# Side-chain swaps in an antibody Fv against FabZ

This site on the 3-hydroxyacyl-[acyl-carrier-protein] dehydratase FabZ, from the PVC group of bacteria, poses a mixed chemical problem. A glutamate, an asparagine and a glutamine sit in a row, with hydrophobic side chains and the edge of a strand nearby. A binder has to cover the nonpolar surface while finding partners for the polar groups it removes from water.

Target sequence: MSVMDINDIMGILPHRYPFLLVDRITELDLENQKIVGYKNLTFNEPYFQGHFPGEPIMPGVKQLEAMAQVAGILLNKIKDREGAIAYFMAIDKAKFRRKVVPGDCLRMEIEITRMRSRMATVSGKAYVDNEIASQADLMFGYGA

Starting Fv: VH: QVQLQESGPGLVKPSETLSLTCTVSGFSEKKYANHWVRQAPGKGLEWLGVIHFTGNIKYNTPFTSRLTISVDTSKNQFSLKLSSVTAADTAVYYCARVGEGFNVHWGQGTLVTVSS VL: EIVLTQSPDFQSVTPKEKVTITCRASQSVVFYLHWYQQKPDQSPKLLIKHASTLVSGIPSRFSGSGSGTDFTLTINSLEAEDAATYYCQQTFSLLRTFGQGTKLEIK

Predicted starting complex, target first:
């Protein structure tokens, strides 16, 4: 069951096609500051043309961006700043453990680890078929 | 066995600050939310505010100017301060902690009376 | 702010009867609605979480249903020990709120 559909997501994030990388939210836990989001990968994703010709693979950095967008949904809801733009400040401990290809469903689990007035850190993990595909610690800032 | 215990003065004079501490024991999860809830005599439950393990704080709208919730993780405690109290603030005050999977733990409650 | 309105405010009921208490939210809370029981001089006790999930250790005569804005707590065969005040709570909004409560008495 979806907690937020694509219309709900577009109401809280400023991202749009082709840069919006989250299709739905299935969990939004304010108590434990956790969110679970999904991106279904199709061959129609624009980056498969160039990454790589003859061997479509979702770039690892797109997985990090997708996780950042899922995090942004939770952070915008917590800060009551719908449509706010958060900026990457740091990416730490990024690891990529399997390929993500057309036909995969990317499940992204994001947990806030620290929050301050103008920055937040999250722990992100992305899965395909319950196998970890990527993970990272992400730090975000909000402009003055 | 998780236990939450409210402590603080049971009687507070008008215009002064109500101060309570919740001491948590037996709780081992690292992800949780700390809540304060009160209940005036014969009335319903009123949510006051929350401080999450991440440092995120939210206060109920009527209390934003008077309420402070803080945490001391080294003592496994979280606290409430409510300034400029009146008789309308007389209530049983509960602390609560919510762990993963919405596992809720309540303190027993402590009556605070605001009276001269 | 999401306002939760319970119905009825009060009900006197006979043991073994089926009891239904409703909670209506002013905005959708999806399934982030919880039911508590509170007896005099006691802390609230969680019965149902996330609209319909029975908490471990709670008797199976309690059930919850609904989603969005309309929710129901059902006690399928009332016991004398179920005399209490019942509250719904939503946790979908940053401002958590409780319903006004429903008092059940045994006739």
């Amino acid at each position: 069951m979806s907690v937020m559909d694509i219309n709900d997501i577009m109401g809280i994030l400023p991202h749009r096609y082709p840069f919006l990388l989250v299709d739905r939210i299935t969990e939004l836990d304010l108590e434990n500051q956790k969110i679970v989001g999904y991106k279904n990968l199709t061959f129609n994703e624009p980056y498969f043309q160039g990454h790589f010709p003859g061997e479509p693979i979702m770039p690892g950095v797109k997985q990090l961006e997708a996780m950042a967008q899922v995090a942004g949904i939770l952070l915008n809801k917590i800060k009551d700043r719908e449509g706010a733009i958060a900026y990457f400040m740091a990416i730490d401990k990024a690891k990529f453990r399997r390929k993500v290809v057309p036909g995969d469903c990317l499940r992204m689990e994001i947990e806030i680890t620290r929050m301050r007035s103008r920055m937040a850190t999250v722990s992100g993990k992305a899965y395909v078929d319950n196998e970890i595909a990527s993970q990272a610690d992400l730090m975000f800032g909000y402009g003055a | 066995q998780v236990q939450l215990q409210e402590s603080g003065p049971g009687l507070v004079k008008p215009s002064e600050t109500l101060s309570l501490t919740c001491t948590v024991s037996g709780f081992s999860e690292k992800k949780y939310a700390n809540h304060w809830v009160r209940q005036a005599p014969g009335k319903g439950l009123e949510w006051l505010g929350v401080i999450h393990f991440t440092g995120n704080i939210k206060y109920n709208t009527p209390f934003t100017s008077r309420l402070t919730i803080s945490v001391d993780t080294s003592k496994n405690q979280f606290s409430l301060k409510l300034s400029s109290v009146t008789a309308a603030d007389t209530a049983v005050y509960y602390c609560a902690r919510v762990g993963e999977g919405f596992n809720v733990h309540w303190g027993q409650g402590t009556l605070v009376t605001v009276s001269s | 702010e999401i306002v939760l309105t319970q119905s009825p405010d009060f009900q006197s009921v006979t043991p073994k009867e089926k009891v239904t208490i409703t909670c209506r939210a002013s905005q959708s809370v999806v399934f982030y609605l919880h039911w508590y029981q509170q007896k005099p001089d006691q802390s609230p006790k969680l019965l149902i979480k996330h609209a319909s999930t029975l908490v471990s250790g709670i008797p199976s005569r309690f059930s919850g249903s609904g989603s969005g804005t309309d929710f129901t707590l059902t006690i399928n065969s009332l016991e004398a020990e179920d005399a209490a005040t019942y509250y719904c709570q939503q946790t979908f909004s940053l401002l958590r709120t409780f319903g006004q409560g429903t008092k059940l008495e045994i006739k």

All structures and binding outcomes here come from computation, and none from experiment. Numbering runs sequentially along each chain instead of following an antibody scheme. Binder residues are labelled heavy or light, and all others belong to the target.

At the start, target Glu31 is surrounded by heavy Ala33, Val98 and Phe102, with a hydrogen bond from heavy His35 and a salt bridge to light Arg96. CDR-H2 lies along target Gln33 and the strand from Ile112 to Met115, while CDR-L1 covers Val3 and Leu28. Each step makes one swap in the current lead, initially this Fv.

## Step 1: heavy Thr54 to Asp

Swapping heavy Thr54 to Asp leaves predicted affinity about level. In CDR-H2, threonine hydrogen-bonds to target Gln33, rests against Gln33, Ile112 and Thr113, and pairs backbone to backbone with Met115. Aspartate keeps only the Gln33 hydrogen bond, and some packing on Asn32 goes too. New contacts may compensate, as heavy Lys31 bonds to the Ile112 backbone and light Phe92 meets Val3. Threonine stays.

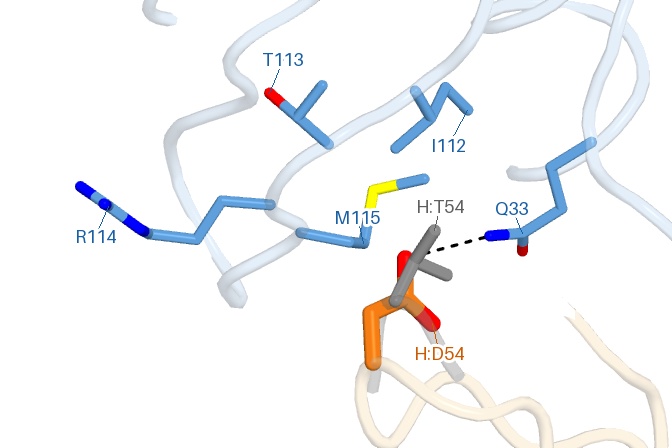
Heavy Thr54 to Asp beside target Gln33 and Ile112 through Met115, with the old side chain gray, the new one orange and target residues blue. In every panel, a dashed line is a polar contact in that particular model; the text counts only contacts that most of the models share.

## Step 2: heavy His52 to Arg

Heavy His52 to Arg brings a large predicted loss. This CDR-H2 histidine fits against target Glu31 and Gln33, hydrogen-bonding to Gln33 and the Leu30 backbone. The model cannot place the arginine variant reliably, so any explanation is tentative, but a long, flexible chain may fit poorly where a compact ring sits. The swap is dropped.

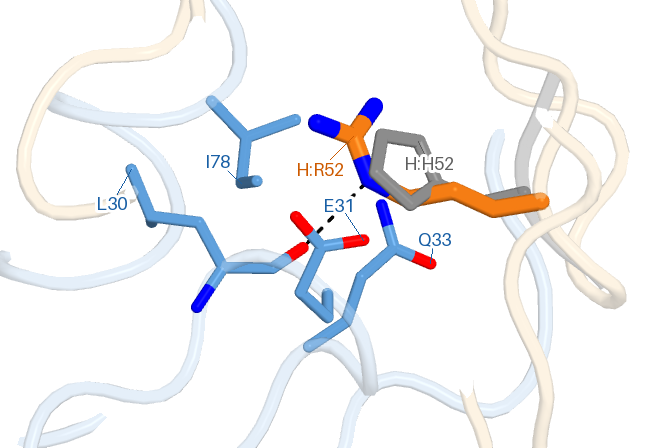
Heavy His52 to Arg, with target Leu30, Glu31, Gln33 and Ile78.

## Step 3: heavy Ala33 to Lys

With heavy Ala33 to Lys, the design underperforms in silico. Alanine in CDR-H1 simply touches target Glu31, whereas lysine adds a salt bridge to it and a hydrogen bond to Asn32. However, hydrogen bonds vanish between heavy His35 and Glu31, heavy Lys31 and Asn32, and heavy His52 and Leu30. Heavy Glu100 gains polar contacts with Asn32 and Lys34 but also comes near the like-charged Glu111. Accommodating lysine seems to disturb more than it adds, and alanine remains.

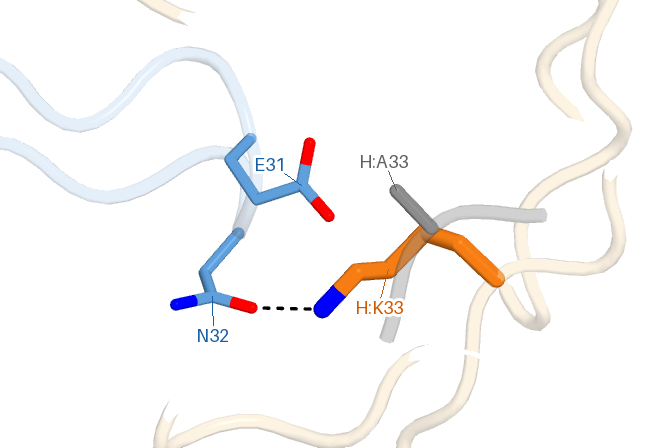
Heavy Ala33 to Lys, with target Glu31 and Asn32.

## Step 4: heavy Glu100 to Lys

Predicted affinity rises on swapping heavy Glu100 to Lys. The CDR-H3 glutamate lies against target Asn32, which lysine only grazes, and light Phe92 picks up contact with Val3. Since lysine forms no salt bridge, a plausible cause is the removal of negative charge near a surface bearing Glu31 and Glu111. This variant becomes the current lead.

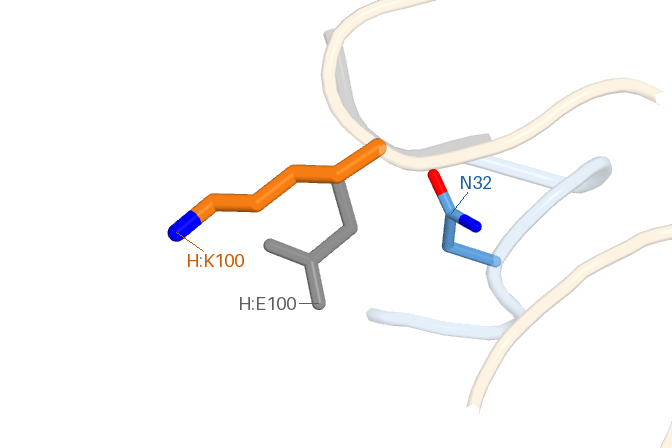
Heavy Glu100 to Lys, with target Asn32.

## Step 5: heavy Ala33 to Asn

Heavy Ala33 to Asn makes the design far less likely to bind, by the model. Alanine's contact with target Glu31 gives way to an uncertain placement with no dependable contacts to read. Together with the lysine result, this suggests little room for larger polar groups here. The current lead keeps alanine.

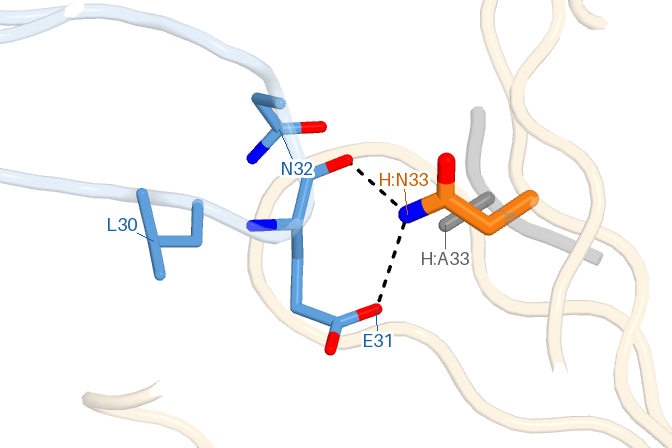
Heavy Ala33 to Asn, with target Leu30, Glu31 and Asn32.

## Step 6: heavy Lys100 to Arg

Heavy Lys100 to Arg produces no clear predicted change. Both side chains are positive and merely brush target Asn32, so the guanidinium group apparently finds nothing extra to hold. Lysine is retained.

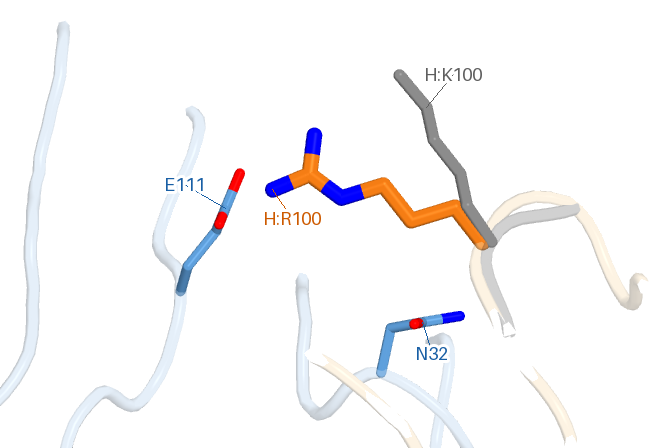
Heavy Lys100 to Arg, with target Asn32 and Glu111.

## Step 7: heavy Gly55 to Val

After heavy Gly55 to Val, the design performs about equally in silico. Glycine in CDR-H2 has a marginal contact with target Met115, and valine finds no lasting partner. Heavy His52 loses its hydrogen bond to Gln33, while heavy Thr54 loses its Arg114 packing and its backbone bond to Met115. The contacts do not explain why these losses cost so little. Glycine stays.

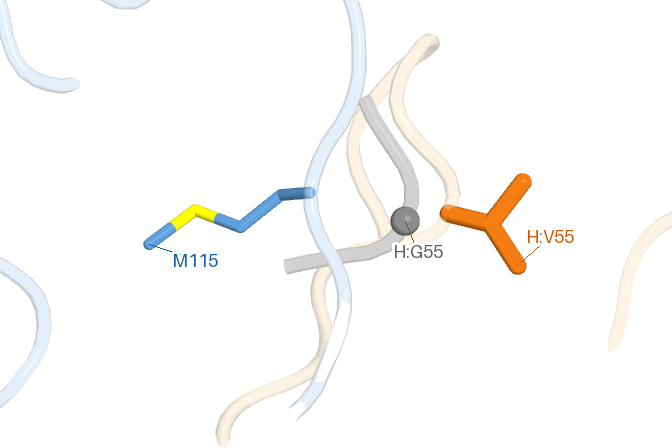
Heavy Gly55 to Val, with target Met115.

## Step 8: light Leu94 to Glu

The modelled interface improves with light Leu94 to Glu. Leucine in CDR-L3 touches target Leu30, Lys77 and Ile78, and glutamate keeps only Ile78. Elsewhere, light Phe92 settles against Lys77, and heavy His52 gives up its Gln33 hydrogen bond. A negative charge near Lys77 may help, as may the neighbouring ring's new packing, but no salt bridge appears and the cause remains uncertain. The swap is carried forward.

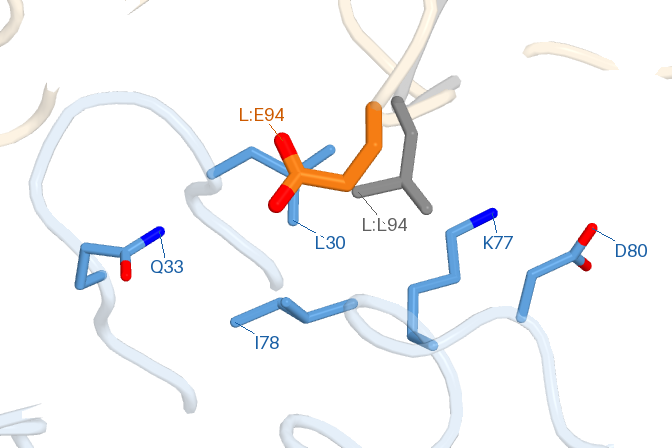
Light Leu94 to Glu, with target Leu30, Gln33, Lys77, Ile78 and Asp80.

## Step 9: light Phe92 to Leu

Predicted affinity falls with light Phe92 to Leu. The CDR-L3 phenylalanine lies against target Val3 and Lys77, and its backbone hydrogen-bonds to Lys77. Leucine only skims Val3, Leu28, Leu30 and Lys77, and the bond is gone. Hydrophobicity alone seems insufficient without the reach of a ring. Leucine is discarded.

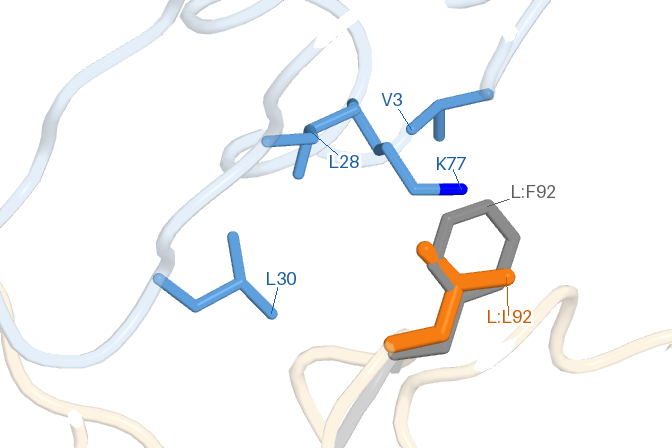
Light Phe92 to Leu, with target Val3, Leu28, Leu30 and Lys77.

## Step 10: light Phe92 to Trp

Light Phe92 to Trp gives a predicted gain. Tryptophan preserves the packing on target Val3 and Lys77 and the backbone hydrogen bond, and it extends to Met4 and Leu28. The broader indole probably covers nonpolar surface that phenylalanine leaves open. Tryptophan joins the current lead.

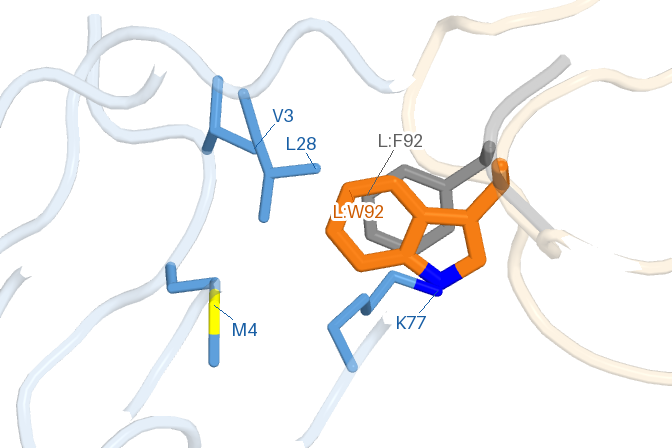
Light Phe92 to Trp, with target Val3, Met4, Leu28 and Lys77.

## Step 11: heavy Val98 to Arg

The modelled interface deteriorates sharply with heavy Val98 to Arg. Valine in CDR-H3 lines the pocket around target Glu31. Arginine still touches Glu31 and adds a salt bridge, while light Trp92 loses Met4. Because Glu31 already has heavy His35 and light Arg96 as partners, burying another bulky charge may cost more than the bridge returns. Valine is kept.

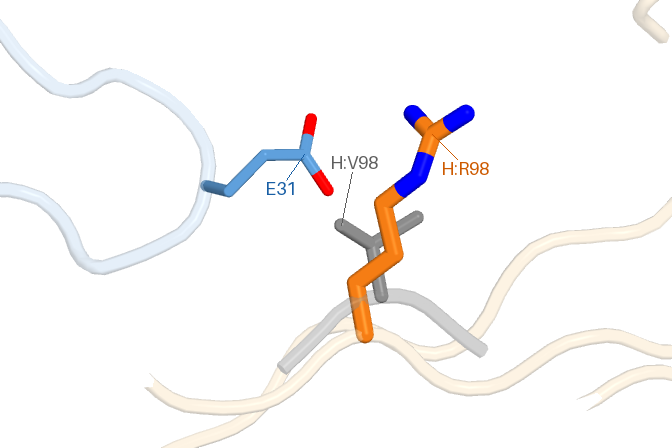
Heavy Val98 to Arg, with target Glu31.

## Step 12: light Ser93 to Leu

Light Ser93 to Leu leaves the design about as likely to bind, by the model. Either residue at this CDR-L3 position makes only glancing contact with target Leu30 and Lys77, and light Trp92 slips off Leu28 in the variant. The added hydrophobic bulk appears to go unused, and serine remains.

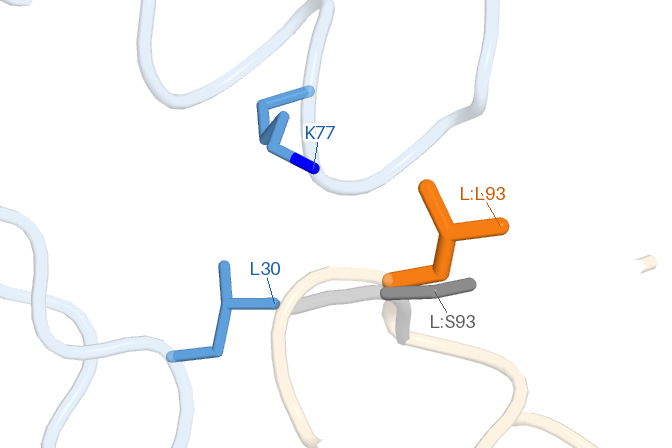
Light Ser93 to Leu, with target Leu30 and Lys77.

## Step 13: heavy Lys100 to His

Predicted affinity holds steady with heavy Lys100 to His. Like lysine, histidine scarcely reaches target Asn32. It is mostly uncharged at neutral pH, which suggests that the gain in step 4 owes more to removing glutamate than to adding a positive charge. The current lead keeps lysine.

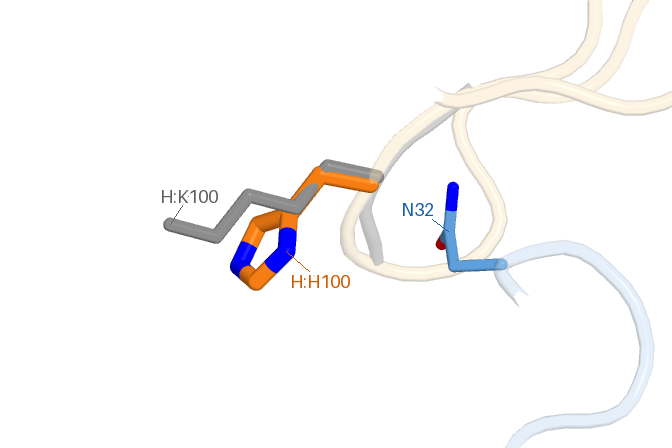
Heavy Lys100 to His, with target Asn32.

## Step 14: light Trp92 to Gln

Light Trp92 to Gln underperforms in silico by a wide margin. The packing across target Val3, Met4, Leu28 and Lys77 disappears along with the backbone hydrogen bond, leaving faint contact with Leu30 and Lys77. Heavy His52 also loses a hydrogen bond to the Glu31 backbone, and heavy Thr54 loses one to Arg116. As with leucine, the result points to a need for a broad aromatic face. Tryptophan stays.

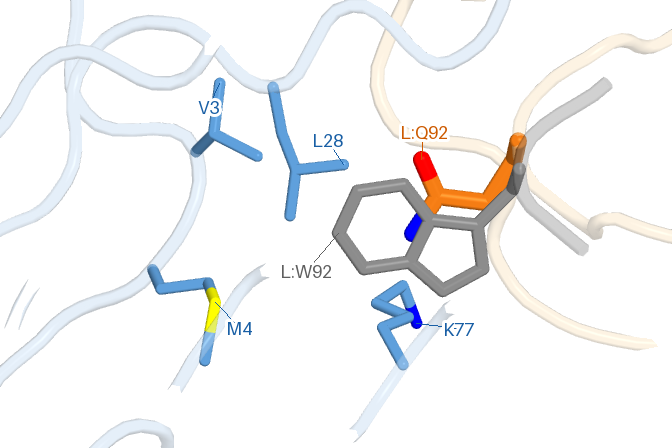
Light Trp92 to Gln, with target Val3, Met4, Leu28 and Lys77.

## Step 15: light Tyr32 to Trp

Swapping light Tyr32 to Trp causes a large predicted loss. In CDR-L1, both residues lie against target Val3 and Leu28 and hydrogen-bond to the Leu28 backbone, so the contacts leave the drop unexplained. The bigger ring might crowd a patch already shared with light Trp92. The swap is not kept.

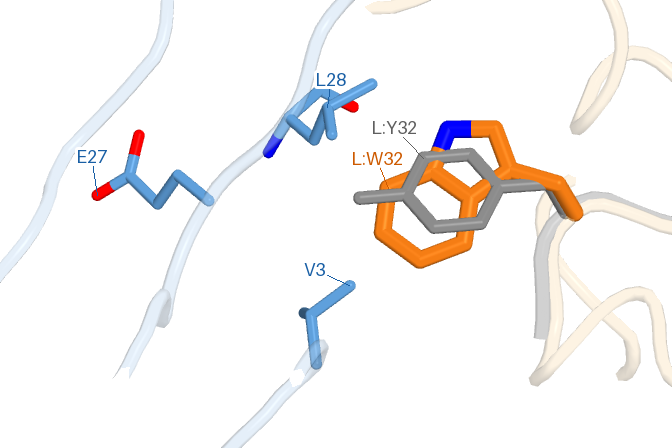
Light Tyr32 to Trp, with target Val3, Glu27 and Leu28.

## Step 16: light Tyr32 to Ala

With light Tyr32 to Ala, the design is less likely to bind, by the model. Alanine maintains neither the packing on target Val3 and Leu28 nor the bond to the Leu28 backbone, and heavy Thr54 loses its bond to Arg116. A methyl group is presumably too short, although this costs less than tryptophan does. Tyrosine remains.

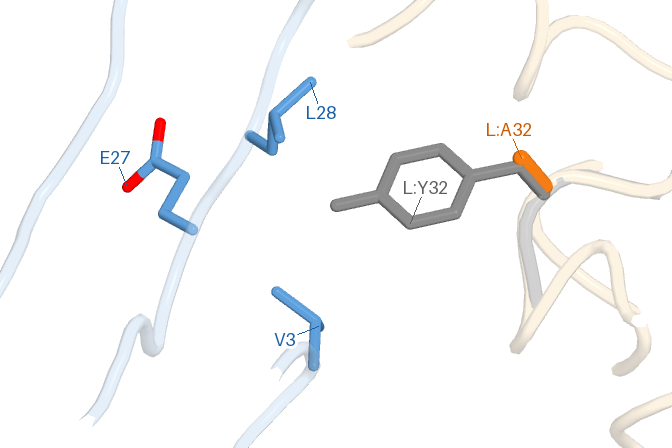
Light Tyr32 to Ala, with target Val3, Glu27 and Leu28.

## The resulting design

The best design overall combines heavy Glu100 to Lys, light Leu94 to Glu and light Phe92 to Trp, and it far outperforms the starting Fv in silico.

Final Fv: VH: QVQLQESGPGLVKPSETLSLTCTVSGFSEKKYANHWVRQAPGKGLEWLGVIHFTGNIKYNTPFTSRLTISVDTSKNQFSLKLSSVTAADTAVYYCARVGKGFNVHWGQGTLVTVSS VL: EIVLTQSPDFQSVTPKEKVTITCRASQSVVFYLHWYQQKPDQSPKLLIKHASTLVSGIPSRFSGSGSGTDFTLTINSLEAEDAATYYCQQTWSELRTFGQGTKLEIK

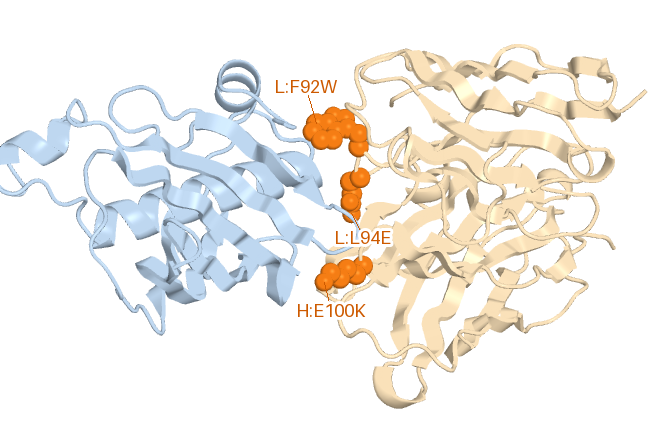
The whole final complex, with the target pale blue, the binder pale orange and side chains that differ from the start as orange spheres.

## What this target wants from a binder

Around target Glu31, the predictions favor a close-fitting pocket, with small heavy Ala33, nonpolar heavy Val98 and compact heavy His52. Heavy His35, heavy Phe102 and light Arg96 complete it, though no swap tests them. Heavy Thr54 follows the neighbouring strand, yet aspartate does about as well with less contact.

On the patch around target Val3 and Leu28, the model prefers aromatics sized to their positions: tryptophan at light 92 and tyrosine at light 32. At the rim, it favors glutamate over leucine at light 94, near target Lys77. At heavy 100 it favors lysine over glutamate, with arginine and histidine serving similarly.

The predictions argue against forcing larger polar or positive side chains in around Glu31, even when they form a salt bridge. They also disfavor removing the ring at light 92 or light 32, and enlarging light Tyr32 to tryptophan.